Nanobody designs against the Brucella phage gp6-like head-tail connector protein

Target sequence, possibly one domain of the protein: MAVDLDRLKRHLRIEFDDEDTELEGYLAAAQGSALRYMNRDAVPAGAEAEVDAAILLIAGDLHENRERQSTVELFENRSARWLLDPYRLLRV

Starting nanobody (VHH) sequence: QVQLVESGGGLVQAGGSLRLSCAASGFTLSDYLVAWFRRAPGKEREFVAAIIVRGGDEFYTDSVKGRFTISRDHAKNTVSLQMNSLRPEDTAVYYCAAVALKNDESVPPAYWGQGTRVTVSA

This is the structural model for those sequences.
Amino acid sequence: MAVDLDRLKRHLRIEFDDEDTELEGYLAAAQGSALRYMNRDAVPAGAEAEVDAAILLIAGDLHENRERQSTVELFENRSARWLLDPYRLLRV
Amino acid sequence: QVQLVESGGGLVQAGGSLRLSCAASGFTLSDYLVAWFRRAPGKEREFVAAIIVRGGDEFYTDSVKGRFTISRDHAKNTVSLQMNSLRPEDTAVYYCAAVALKNDESVPPAYWGQGTRVTVSA
């Protein structure tokens, strides 16, 4: 995954290190959600950049929703799903 | 009222350059990820590059790294794709899409442009 803490912090306009552990957690959760949505164990070859963009969107959504103290299903991020849909595997 | 329009396509010899532009009207790109996709005849749509307009974070598929550069112009409400060292394999119709950063059910997850044709001759 080429999306790292620094890229997420730039996306969210976060300048301080106080939340670094929480932000790493959002990145890990976002990666897991993307893989789960695609029904895959790993990012498909050649899809890395588009999947990384989706991961950044999901992680940003997780951070935004932290202030509302609610659980939001990550599959409901329509923009991230729009990016991931081409790589989705059908369940057998 | 909401519109994305691509421009800058054309015919160019291998090794040449083209600059594509994606202009938005009816909305600002600052709340969007703008992505370029391409589709060659007989092939599926391929992701090329993207930029998160507000923060400037860039994404490139491996086959274009070092040759293509995506950029934004806030004043013109445009995103551009500078394509250098073009190869025949880059021949395709290029589309831009504006992908909403926020999960908002009141808007579509993405807006598409109409496409601009790029032909790279050997």

The site is mostly helical. The binder's CDR2 lies against target R7, H11, D52, A53 and L56, while its CDR3 follows the target from the E76 and N77 loop into the helix bearing R78, S79, W82 and L83. The binder's framework also touches target A49, E50 and W82. Residues are numbered sequentially along each chain, not by an antibody scheme. All structures and binding outcomes here are computed predictions, not measurements.

The binder bearing E58Y/F59Q/V99W/D104W is predicted to fall far short of the starting design. Beforehand, binder F59 rests on target R7, D52, A53 and L56, and binder V99 on target S79, W82 and L83. The mutant cannot be placed reliably, so a lost ring at 59 and crowding at 99 are only possible causes.

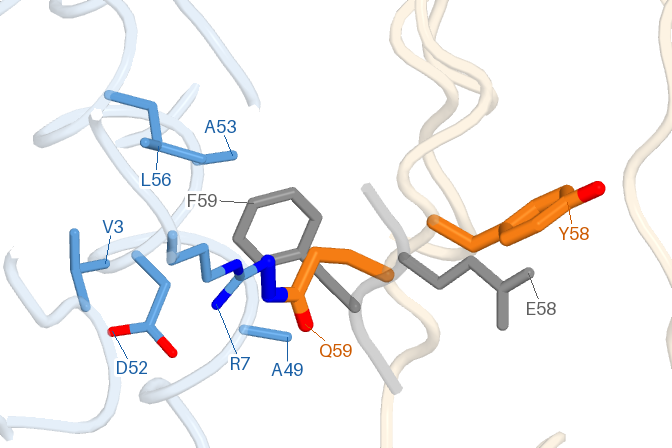
Binder F59Q and E58Y near target R7, A53 and L56, with old side chains gray, new ones orange and target residues blue. Dashes in these pictures mark polar contacts in a single prediction; the text follows the consensus of the predictions, so the two can differ.

The predicted change in binding for R54I/F59M is a decrease. Isoleucine removes a positive charge beside target R13, but methionine reaches only target A49 and A53, and the backbone hydrogen bond from binder E58 to target R7 disappears. A flexible chain probably covers this patch less well than a flat ring.

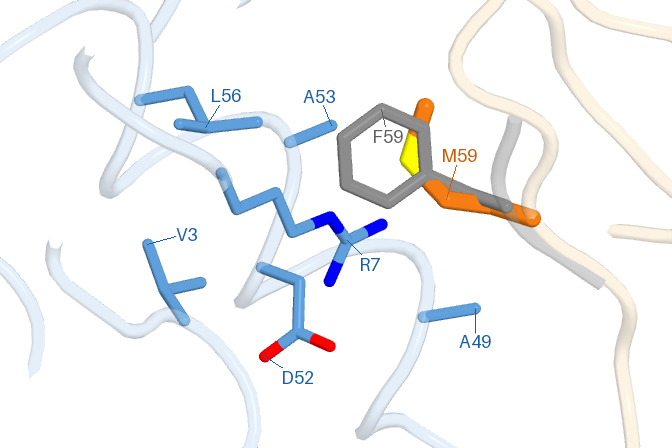
Binder F59M among target R7, A49, D52, A53 and L56.

P109V is expected to strengthen the complex, and it becomes the best design so far. Like proline, valine at this CDR3 position sits against target R78 and W82. Elsewhere, binder D57 gains contact with target L56, while losses include the backbone hydrogen bond from binder A100 to target S79. The contacts do not clearly explain the gain.

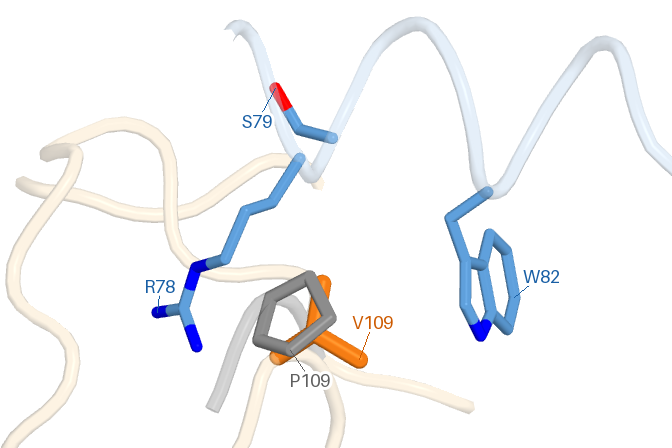
Binder P109V beside target R78, S79 and W82.

E58T/N103D/E105P/A110P pushes predicted binding upward, and all four mutations are carried forward. Binder N103 only grazes the target by this stage, whereas D103 lies against target N77 and R78 and forms a salt bridge with the arginine. Binder T58 keeps the backbone bond to target R7, P110 stays on target W82, and P105 hardly makes contact. Binder A100 and L101 gain backbone bonds to target S79 and N77, respectively. Charge pairing and a stiffer CDR3 may both help, but this mutant cannot separate them.

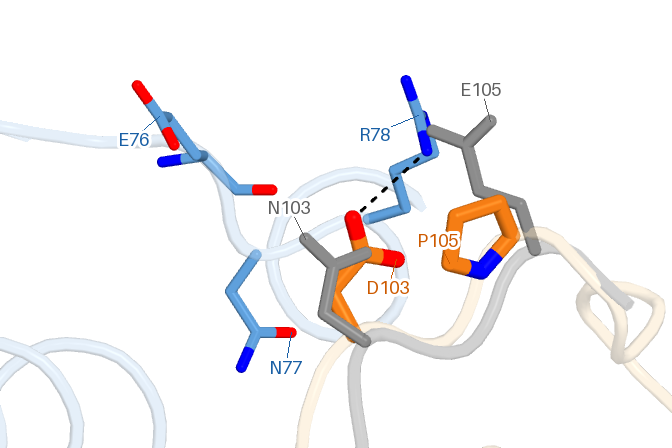
Binder N103D and E105P with target E76, N77 and R78.

For the V107S mutant, computed affinity stays about level, so valine remains. This CDR3 position goes from having no consistent contact to making a backbone hydrogen bond with target R78, which apparently adds little.

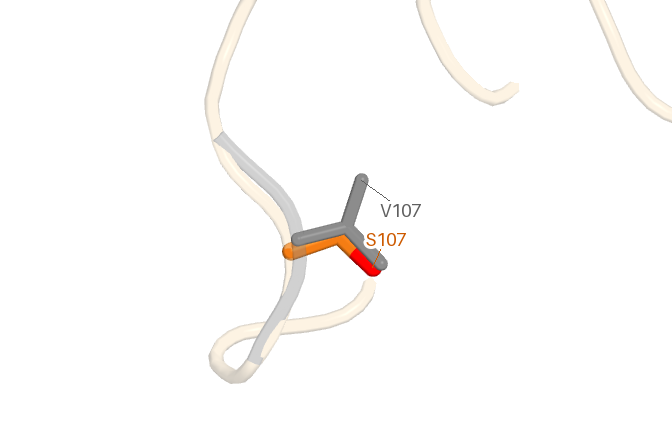
Binder V107S, with no target residue near enough to be drawn.

The binder bearing F59R/V99W is predicted to perform far worse than the best design so far, and its position on the target is uncertain. Arginine replaces the ring covering target A49, D52, A53 and L56 and may be repelled by nearby target R7. Tryptophan may also be too large for valine's place against target S79 and W82.

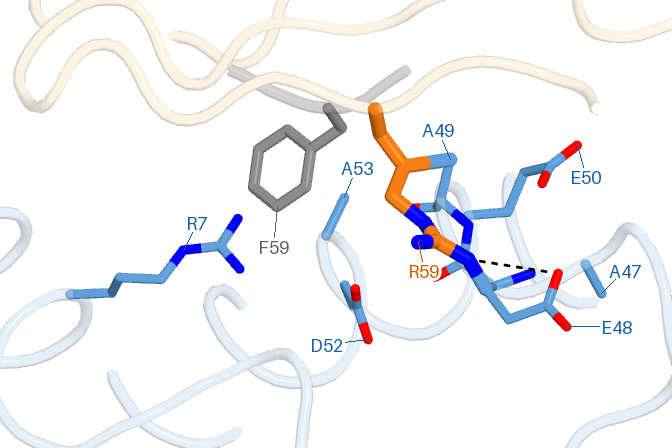
Binder F59R near target R7, A49, D52 and A53.

The predicted change for R54D/K102R is essentially none, and neither mutation is kept. In CDR2, D54 turns a like-charge encounter with target R13 into a salt bridge. In CDR3, R102 preserves lysine's salt bridge to target E64 and adds packing. The better charge match brings no clear benefit, perhaps because water competes for these groups.

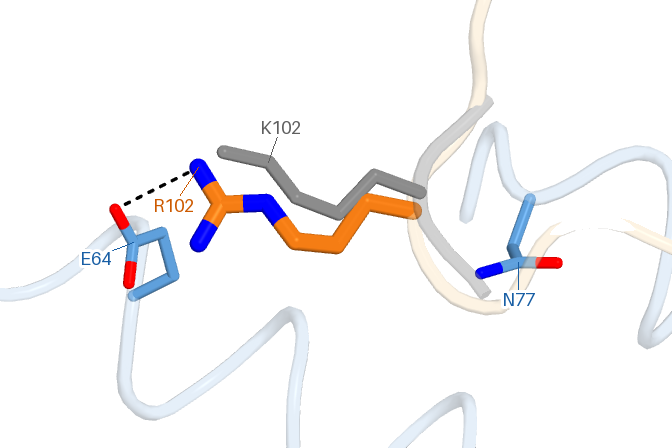
Binder K102R with target E64 and N77.

I52N/F59Q is expected to weaken the complex greatly. Binder I52 normally lies against target H11 and L56, sharing the leucine with binder F59. Two polar amides plausibly make a poor cover for this hydrophobic spot, though there is no trustworthy pose to confirm it.

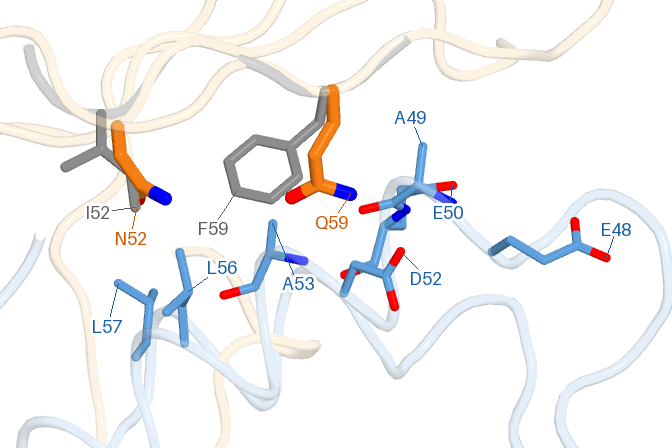
Binder F59Q and I52N, laid onto the earlier design's pose, near target A49, A53, L56 and L57.

R54E/D103E leaves predicted binding about where it is and is not adopted. Binder E54 pairs with target R13, again without evident reward. Binder E103 retains the salt bridge to target R78 and bonds to its backbone, but gives up packing on target N77. Either acid seems acceptable at 103.

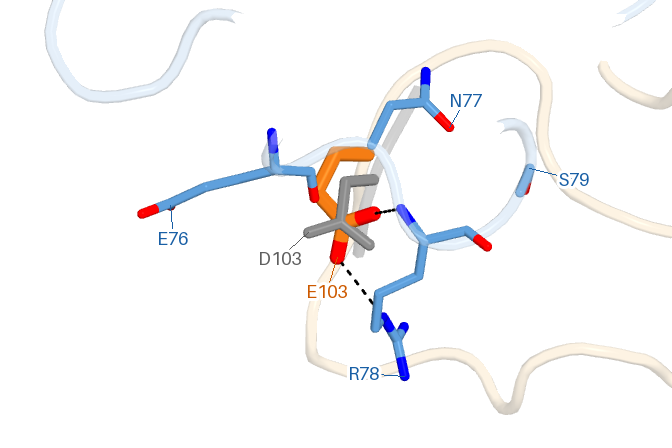
Binder D103E beside target E76, N77, R78 and S79.

For the T58E/D103N/V109P/P110A mutant, computed affinity falls sharply. This restores the starting sequence except for P105, so that proline alone cannot sustain the gains. The salt bridge from binder 103 to target R78 is gone, along with the backbone bond from binder L101 to target N77. Recovered contacts, such as binder V99 on target L83, apparently do not compensate.

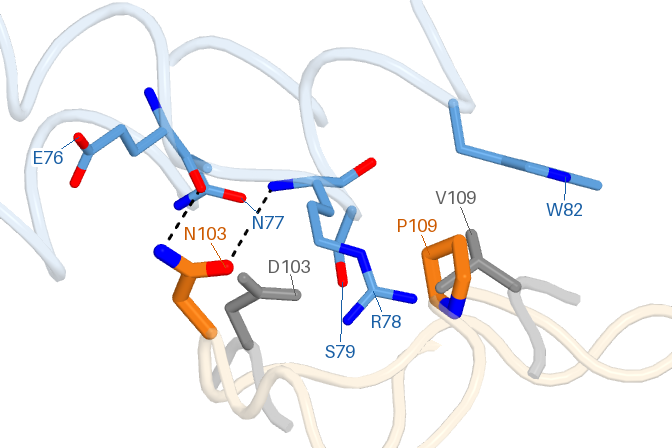
Binder D103N and V109P with target N77, R78, S79 and W82.

The binder bearing R54I/A100Y/V109F/P110A is predicted to underperform the best design so far. Binder F109 adds contact with target S79, but Y100 loses the backbone bond to that serine, A110 leaves target W82, and I54 leaves target R13. The salt bridge from binder K102 to target E64 also breaks. The larger rings may displace CDR3, although the lost proline could matter as well.

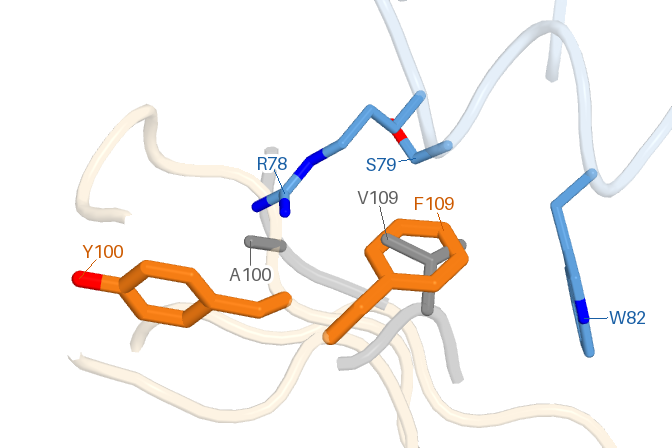
Binder V109F and A100Y near target R78, S79 and W82.

The predicted change for D57L/F59K/K102H/D103W is a large decrease. Besides the ring at 59, these mutations remove the binder side chains that form salt bridges with target R7, E64 and R78. No dependable pose emerges, and the loss cannot be assigned to any one of them.

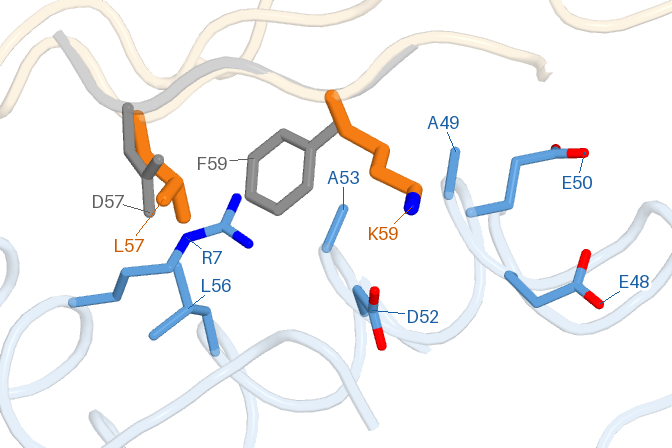
Binder F59K and D57L, laid onto the earlier design's pose, near target R7, D52, A53 and L56.

L33I/F59L/L101T/D103N is expected to weaken the complex substantially. Binder I33, in CDR1, and T101, in CDR3, both gain contact with target L57. However, binder L59 no longer reaches target D52 or L56, T58 loses its backbone bond to target R7, and N103 cannot form the salt bridge to target R78. As with methionine, hydrophobicity alone seems not to replace the ring at 59.

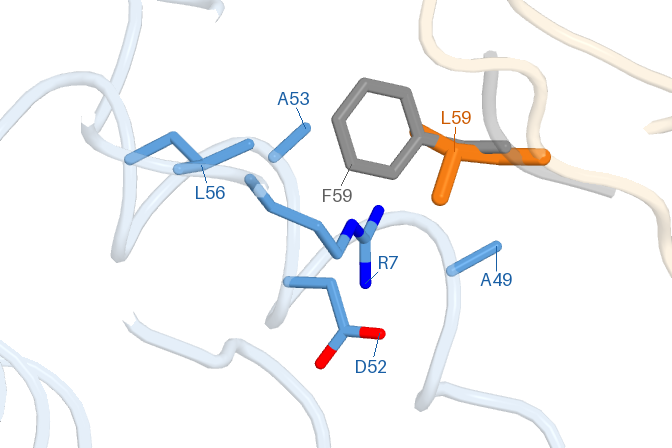
Binder F59L among target R7, A49, D52, A53 and L56.

R54Q/D57G/F59R/V109I pushes predicted binding far downward and leaves the binder without a reliable placement. Glycine removes the acid paired with target R7, while arginine puts a positive charge on the neighboring patch. These look more disruptive than glutamine beside target R13 or isoleucine beside target W82, but that is an inference.

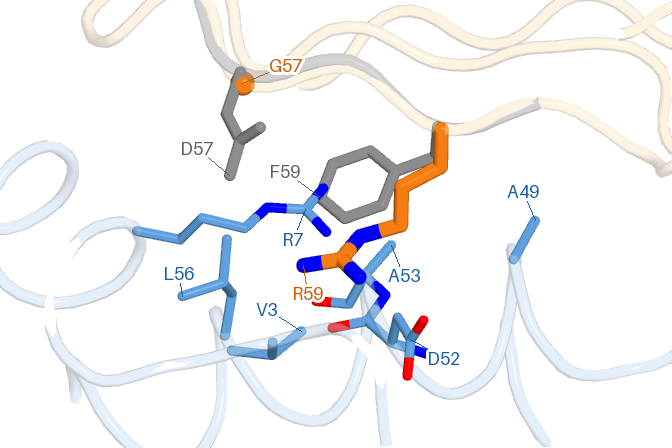
Binder F59R and D57G, laid onto the earlier design's pose, near target R7, D52, A53 and L56.

For the P110A mutant, computed affinity falls, which shows that the proline contributes in its own right. Alanine still touches target W82, yet binder L101 loses its backbone bond to target N77, and binder R54 and F59 lose packing on target R13 and A49, respectively. Proline's restricted backbone may help hold CDR3 in a shape that seats the wider interface.

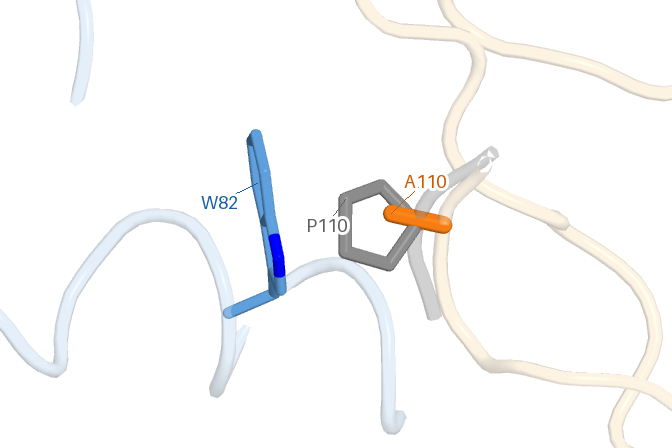
Binder P110A beside target W82.

The binder bearing I52E/V99A is predicted to outperform the best design so far, and both mutations are kept. Binder E52 preserves the packing on target H11 and L56 and adds a hydrogen bond to the histidine. Binder A99 still touches target S79 and W82, while binder L33 gains contact with target L83 and binder V109 with target S79. Glutamate may be long enough to offer both a nonpolar stem and a polar tip, and alanine may allow a closer fit. Neither is tested alone.

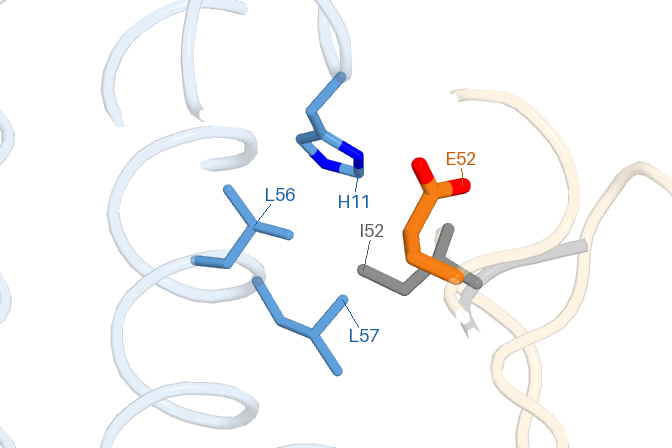
Binder I52E with target H11, L56 and L57.

The best design overall carries I52E/E58T/V99A/N103D/E105P/P109V/A110P. It has a confidently modelled interface and is predicted to bind far better than the starting nanobody.

Final sequence: QVQLVESGGGLVQAGGSLRLSCAASGFTLSDYLVAWFRRAPGKEREFVAAIEVRGGDTFYTDSVKGRFTISRDHAKNTVSLQMNSLRPEDTAVYYCAAAALKDDPSVPVPYWGQGTRVTVSA

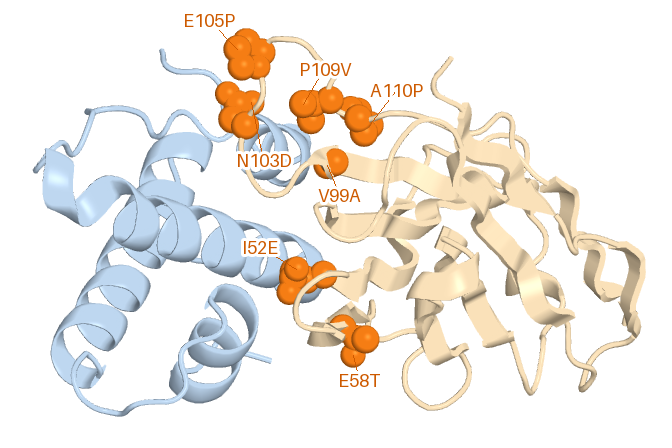
The whole final complex, with the target pale blue, the binder pale orange and side chains that differ from the start as orange spheres.

The predictions favor a binder that covers two patches. On the first, formed by target A49, D52, A53 and L56, they favor phenylalanine at binder 59. Every mutant replacing it fares worse, and those with a polar or charged replacement lose a reliable pose, although all carry other mutations too. Around that ring, the best design has E52 bonded to target H11 and D57 paired with target R7.

On the second patch, around target R78, S79 and W82, the predictions favor compact side chains: valine at binder 109 and proline at 110, each supported by a single mutation, and alanine at 99, supported only together with E52. An acid at binder 103 suits target R78, and backbone bonds from binder 100 and 101 to target S79 and N77 accompany the strongest predicted binding.

The combined mutants argue against large aromatic side chains at binder 99 and 100 and against removing the acids at 57 and 103. Pairing binder 54 with target R13 brings no evident predicted gain, so a new salt bridge is not enough reason to keep a mutation.